Mutating a minibinder against a putative methyltransferase

The target is a putative methyltransferase from Symmachiella dynata, possibly a single domain of the full protein. Its binding site centers on a helix carrying aromatic, polar and charged side chains, beside a tryptophan-bearing loop. All structures here are computed, as is every verdict on whether binding rises, falls or holds.

Target sequence: MRTNYEAHDIPYRRKKAAGWPGWNSAEEVHDCIQTLNGLLEPLEVASTADVCEIGCGAGNLTDTLADRGWSVTGVDVSNVAIHWARERCRQQNVTFLRGNICERELFAPASFDLIIDGLCLHCIIGEDRDRVISNLSYWLKPGGRIVVFTMCGEPKGKDRAGYDPKSRCAFSGDIAVRYFAKAEEIIDEFRKESLQCTFQQVVDPPNEQASLRALFEKPR

Starting binder, a helical protein of 63 residues: ENFFKEMGFSRAFLREFSRFLSSWLSRAAKGEIEKEYNLTPEEVKKDSELFKELEEEVKEALQ

Predicted complex (target, then binder):
């Protein structure tokens, strides 16, 4: 049933498919932090908020969230990422959990005021996408929000070599590792789960991968 | 062929990661990881096998 997650235990696939923790350049991490800070700045979020970062990796973005004083949970499927995140990020308001966001029982319902996707969602493939987005809605408190920063459109960089335009997936060997949806399709995936888009922006630089920056809100 | 060379990680990053892997493997060999993180011996064995492979690749990339 979940053979894609079993592939994360194969050494080669763990290196390529797992969204390897901390392997983005310092420049890429900095750019992602700036983007997320820009999305978070206009939000009115209580200092006591419960926040979840999905696909937290080695905690590069999690420190930025924790600096805001929130109670932050970072989750990732990668043991490497979580072990390293726990060693690097010693802030008292952060918890790192090894877990699979396809599994609904990972968190109790209505656990979070805010859920953050910082370049994780494009790693969720096929039928798992509907399952993950349904789970995010389930874990979110009424009136809670989701911040999405995800790749969209056709690949422009390293993923072109393994990209199949029929499936819209980039492959590492035989394993689909990233999905390149149109921004409107991504927004529609959230709308199907009754998560209303309250902000959307596509950024499509000539020499960089296009990305969707969006905010979604769960009804009260 | 070497993931760390292909991804263009800085040497500073690779040294930091290498130190993490070595420290973790040493503590795992002493039985300290199970207690510290509340993991089973089977979980620690599985992660240690992966970390040994990663350590070999990181050291090769640092050569």
């Amino acid at each position: 049933m979940r053979t894609n997650y079993e592939a994360h235990d194969i050494p080669y696939r763990r290196k390529k498919a797992a969204g390897w923790p901390g392997w983005n350049s310092a420049e890429e991490v900095h750019d992602c932090i700036q983007t997320l800070n820009g999305l978070l700045e206009p939000l009115e979020v209580a200092s006591t908020a419960d926040v979840c970062e999905i696909g937290c990796g080695a905690g590069n973005l999690t420190d930025t969230l924790a600096d805001r004083g929130w109670s932050v949970t970072g989750v990732d499927v990668s043991n490497v990422a979580i072990h390293w995140a726990r060693e690097r990020c010693r802030q008292q308001n952060v918890t790192f959990l090894r877990g699979n966001i396809c599994e609904r029982e990972l968190f109790a319902p209505a656990s979070f005021d805010l859920i953050i996707d910082g370049l994780c969602l494009h790693c969720i493939i096929g039928e798992d996408r509907d399952r993950v987005i349904s789970n995010l809605s389930y874990w979110l408190k009424p009136g809670g929000r989701i911040v999405v920063f995800t790749m969209c459109g056709e690949p422009k960089g390293k993923d072109r070599a393994g990209y199949d335009p029929k499936s819209r997936c980039a492959f590492s060997g035989d394993i689909a590792v990233r999905y390149f949806a149109k921004a409107e399709e991504i927004i529609d995936e959230f709308r199907k789960e009754s998560l209303q888009c309250t902000f959307q922006q596509v950024v499509d630089p000539p020499n960089e991968q296009a990305s969707l920056r969006a905010l979604f809100e769960k009804p009260r | 062929e070497n993931f760390f060379k292909e991804m263009g990680f800085s040497r500073a990053f690779l040294r930091e990661f290498s130190r993490f892997l070595s420290s973790w493997l040493s503590r795992a060999a002493k039985g300290e990881i199970e207690k510290e993180y509340n993991l089973t011996p089977e979980e620690v064995k599985k992660d240690s096998e992966l970390f040994k492979e990663l350590e070999e690749e990181v050291k090769e990339a640092l050569q």

In the starting model, the binder's second helix lies against target V80, H83, W84 and E87, while its third and fourth helices reach target R86 and N79, respectively. All mutations are in the binder. Each mutant is compared with the parent, meaning the best design so far.

The first mutant combines E16D, F17Y and L39M, and predicted affinity decreases. In the parent's second helix, E16 rests on target W84 and F17 sits among target W20, V80 and W84; loop residue L39 only grazes target H83. The mutant cannot be placed confidently. Burying a tyrosine hydroxyl may be costly, but no mutation is isolated.

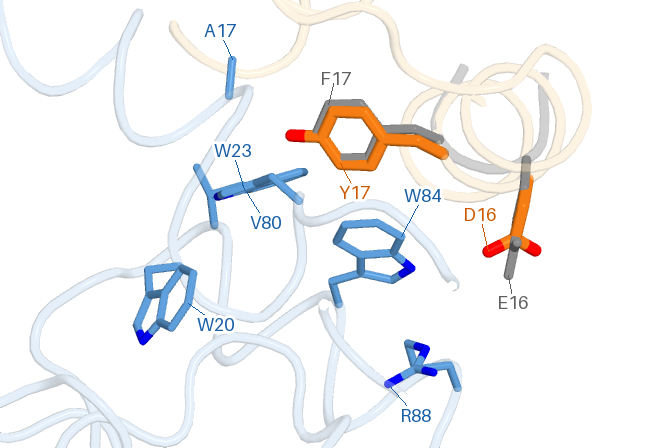
F17Y and E16D near target W20, V80 and W84, with old side chains gray, new ones orange and target residues blue. Throughout, dashed lines are the polar contacts of just the one model drawn; the text goes by what most predictions agree on, which may be fewer bonds.

With F17H, W24R and K46Y, predicted affinity is lower. Histidine makes the greasy position 17 more polar, and arginine replaces a second-helix ring lying against target H83. K46, in the fourth helix, had no stable contact. Without a reliable pose, the lost aromatic packing is only a suspect.

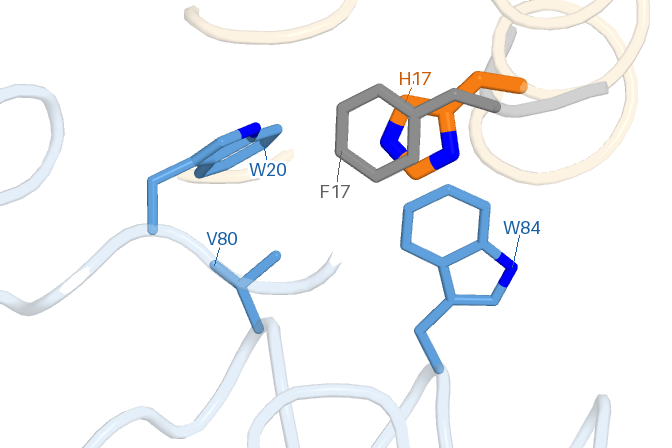
F17H, laid onto the earlier pose, with target W20, V80 and W84.

Pairing F17L with F20Y is predicted to be harmful. Binder F20 spans target H83, W84 and E87, one helical turn from F17. The binding geometry becomes uncertain, which suggests that hydrophobic or aromatic character alone is insufficient for this pair.

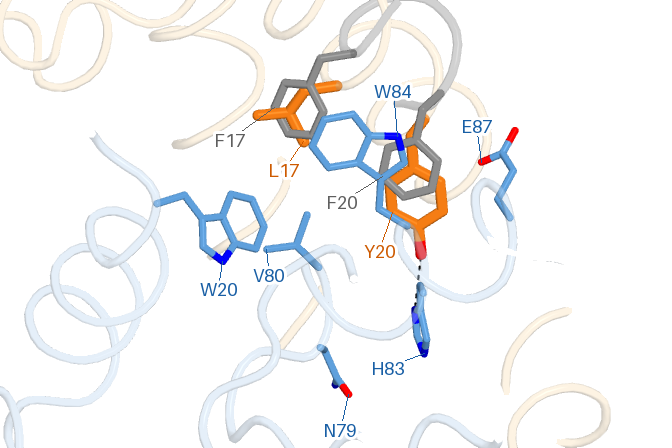
F20Y and F17L with target V80, H83, W84 and E87.

F20G with E53Q lowers predicted affinity, and no dependable complex emerges. Glycine removes the ring at position 20 and tends to destabilize helices. It is the likelier cause, since E53, in the fourth helix, had no lasting partner.

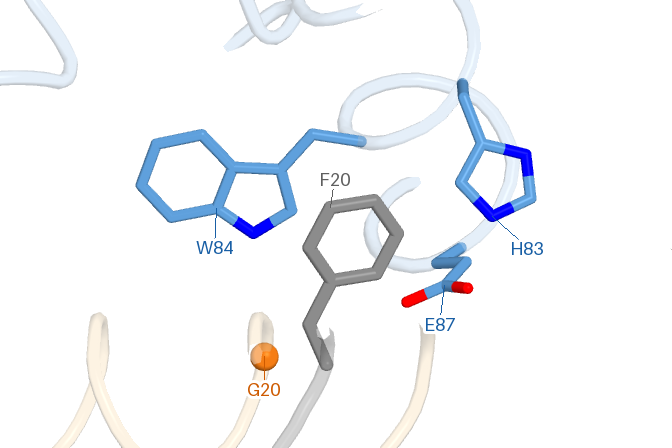
F20G beside target H83, W84 and E87.

Y37H is predicted to be harmless. In the third helix, tyrosine leans on target R86 and hydrogen-bonds to target E87. Histidine keeps only the R86 contact, so that hydrogen bond seems dispensable here. The parent stays.

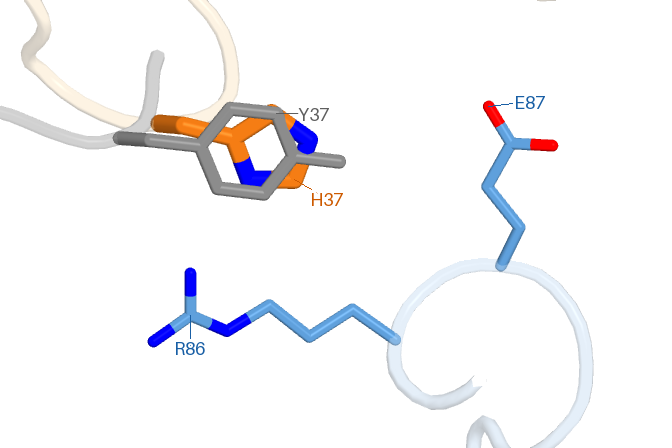
Y37H beside target R86 and E87.

F13W leaves predicted affinity about the same. This second-helix residue keeps target W84 and trades target G22 for W23. The binder moves, drawing its F3, F9 and F17 away from target W20. Gains and losses may cancel, and the mutation is not kept.

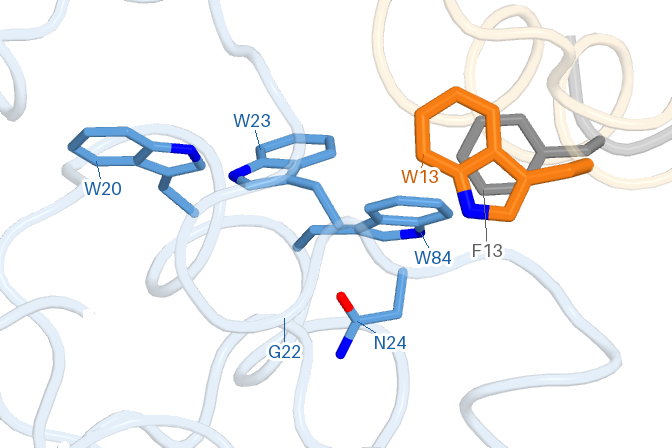
F13W with target W20, G22, W23 and W84.

With L50E, predicted affinity increases greatly. Leucine, in the fourth helix, only brushed target V80, whereas glutamate hydrogen-bonds to target N79. A carboxylate is a good acceptor for an asparagine amide, which plausibly explains the gain. Binder E36 also forms a salt bridge with target R90, while binder D47 loses its packing against N79. This mutant becomes the parent.

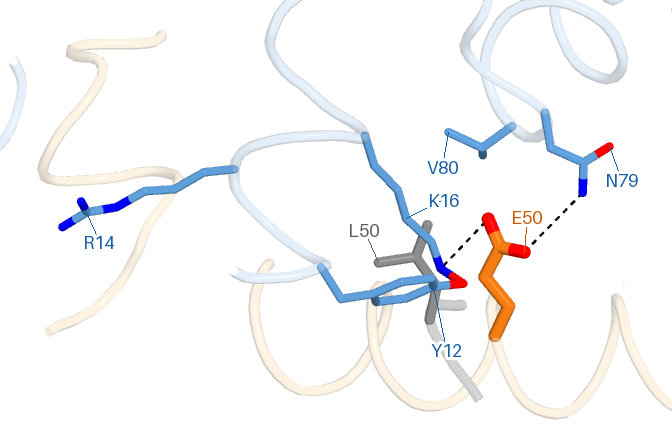
L50E with target K16, N79 and V80.

W24Q makes predicted affinity much lower. The tryptophan lay against target H83, and with glutamine there is no trustworthy pose. This single mutation suggests that the large ring matters, whether for covering the histidine or for supporting the binder's own fold.

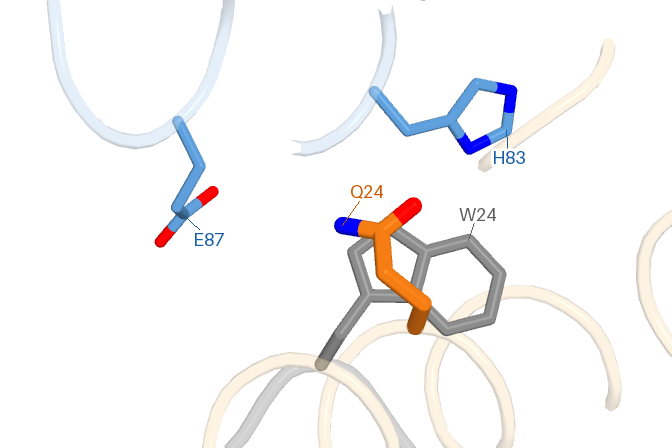
W24Q near target H83 and E87.

G8W has no clear effect on predicted affinity. The loop glycine had no regular partner, and tryptophan reaches target K158. The added contact brings no evident benefit, so the parent is retained.

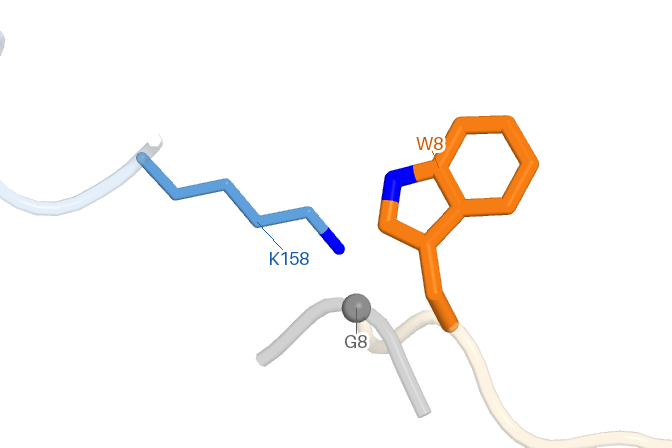
G8W beside target K158.

F20L is predicted to be very harmful. Leucine replaces the ring spanning target H83, W84 and E87, and the binder can no longer be positioned reliably. Leucine is hydrophobic and favors helices, so what is missing is probably phenylalanine's size and flat shape.

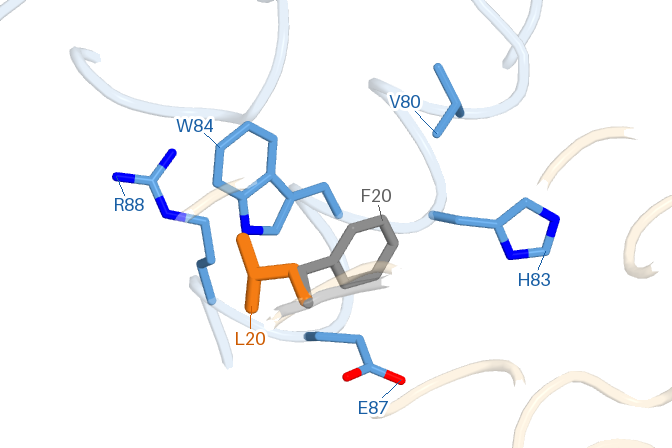
F20L, laid onto the earlier pose, with target H83, W84 and E87.

For F13H with Y37I, predicted affinity decreases. Position 13 leaves target W84 for S25, and isoleucine gives up tyrosine's contacts with target R86 and E87. As the binder shifts, its F4 and F17 meet target W23, but the E50 hydrogen bond and E36 salt bridge disappear. Either mutation could be responsible.

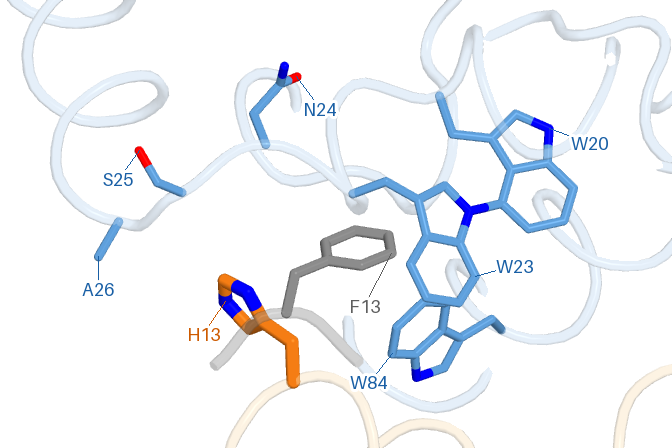
F13H with target W23, S25 and W84.

Y37E also gives lower predicted affinity. Glutamate forms a salt bridge with target R86 and a hydrogen bond with target H83, which looks attractive locally. However, tyrosine's bond to target E87 is gone, as are the links from binder E50 to target N79 and binder E36 to target R90. The new contacts apparently cost more than they return.

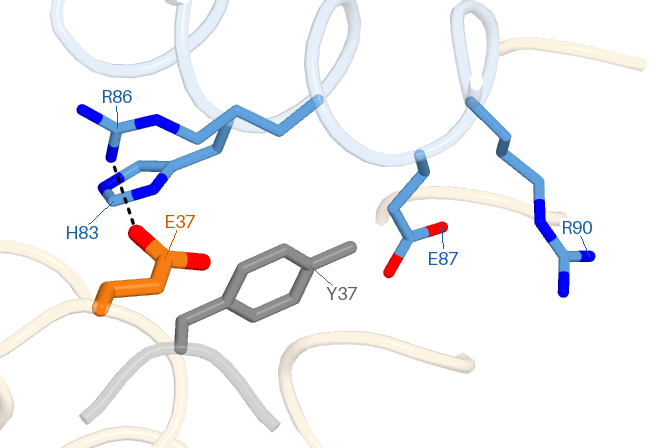
Y37E among target H83, R86, E87 and R90.

Together, F20I, E53Q and E57N cause a large drop in predicted affinity. Isoleucine touches target W84 and E87 but misses H83. In the fourth helix, position 53 loses a faint contact with target R13, and 57 stays unengaged. The binder moves, breaking its E36 salt bridge and Y37 hydrogen bond. Given F20L, losing the ring is the leading explanation.

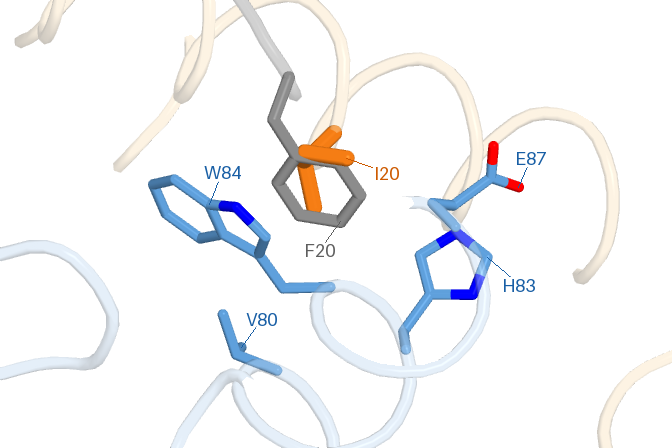
F20I with target V80, H83, W84 and E87.

The combination of M7E, F9A and Y37R is predicted to be helpful. In the first helix, glutamate turns a glancing contact with target K158 into a salt bridge. Loop residue 9 gives up target W20 and merely skims W23. Arginine at 37 pairs with target E87, while binder E36 loses both its unfavorable closeness to E87 and its bridge to target R90. Better charge matching is a reasonable explanation, though credit cannot be divided. All three mutations enter the parent.

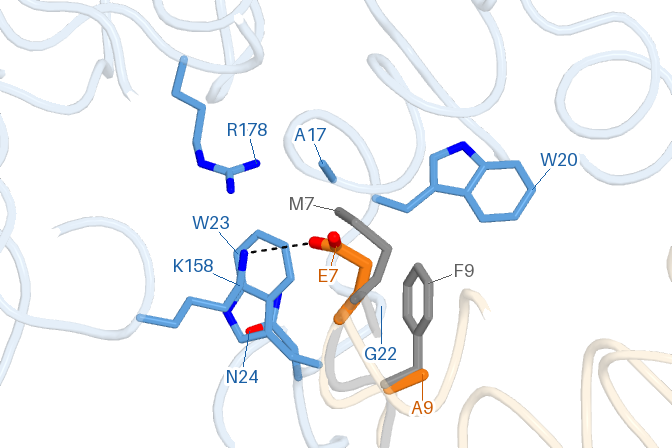
M7E and F9A with target W20, W23, K158 and R178.

F3M with E50D decreases predicted affinity. In the first helix, F3 hardly reached target A17, while methionine lies against target R14 and K15; binder S10 also gains a backbone hydrogen bond to target W23. Aspartate at 50, however, loses the bond to target N79. Being one carbon shorter than glutamate, it probably cannot reach.

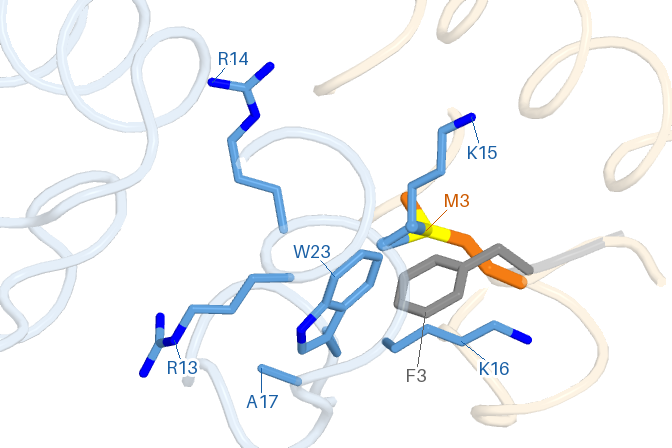
F3M near target R14, K15 and A17.

Predicted affinity is lower with F3R and F4D. Neither first-helix position had a firm target contact, and neither gains one. The binder repositions, its E16 pairing with target R88 while its E7 loses target K158. The phenylalanines may have helped hold this helix in place.

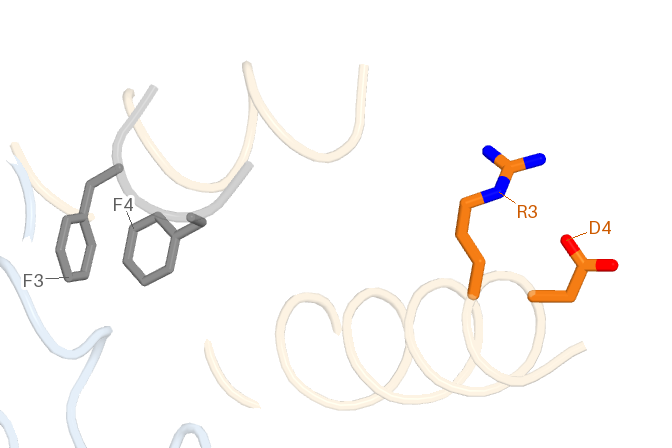
F3R and F4D, with the old binder laid onto the new pose and no target residue close enough to draw.

With S18L and L54I, predicted affinity is higher. Position 18, in the second helix, stays off the target, and 54, in the fourth, contacts target V80 as before. Binder E7 now also packs against target K158, while binder F17 leaves target W20. These contacts do not clearly explain the gain; better packing within the binder is one possibility. Both mutations are kept.

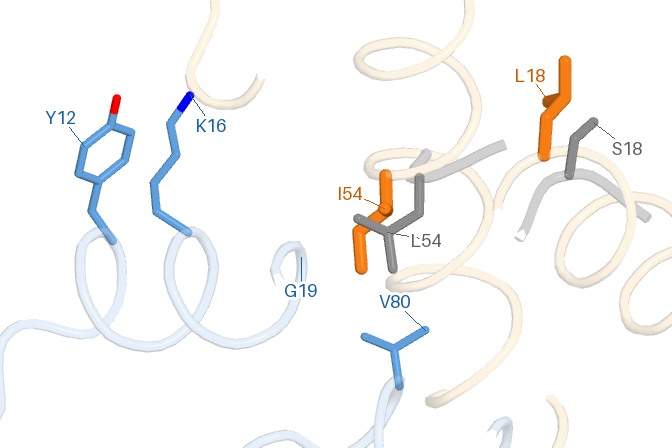
L54I and S18L with target Y12, K16 and V80.

That mutant is the best design overall. It carries M7E, F9A, S18L, Y37R, L50E and L54I, with a confidently modelled interface and much higher predicted affinity than the start.

Final sequence: ENFFKEEGASRAFLREFLRFLSSWLSRAAKGEIEKERNLTPEEVKKDSEEFKEIEEEVKEALQ

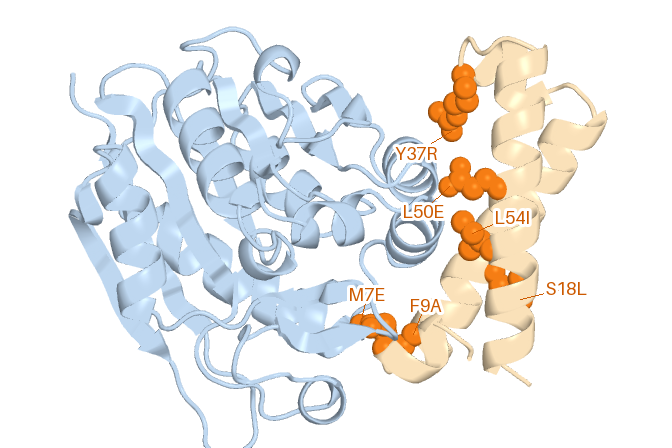
The final complex, with the target pale blue, the binder pale orange and side chains differing from the start as orange spheres.

The predictions favor a hydrophobic face over target V80, H83 and W84, supplied by binder F13, F17, F20, F51 and I54. Position 20 prefers phenylalanine to everything tried, while 13 also tolerates tryptophan. Keeping F17 is prudent, although it was never changed alone. W24 is also favored, despite having no clear target contact in the final model.

Around that face, the predictions favor matched polar partners. Glutamate at binder position 50, the strongest single gain, reaches target N79, and binder D47 hydrogen-bonds to target N79 and H83. Binder R27 and R37 pair with target E87, and binder E7 with target K158 and R178, though these pairs were not tested individually. The models argue against removing the rings at 20 and 24, placing glutamate at 37 and, probably, shortening E50. An added contact is of little use if it costs an established one.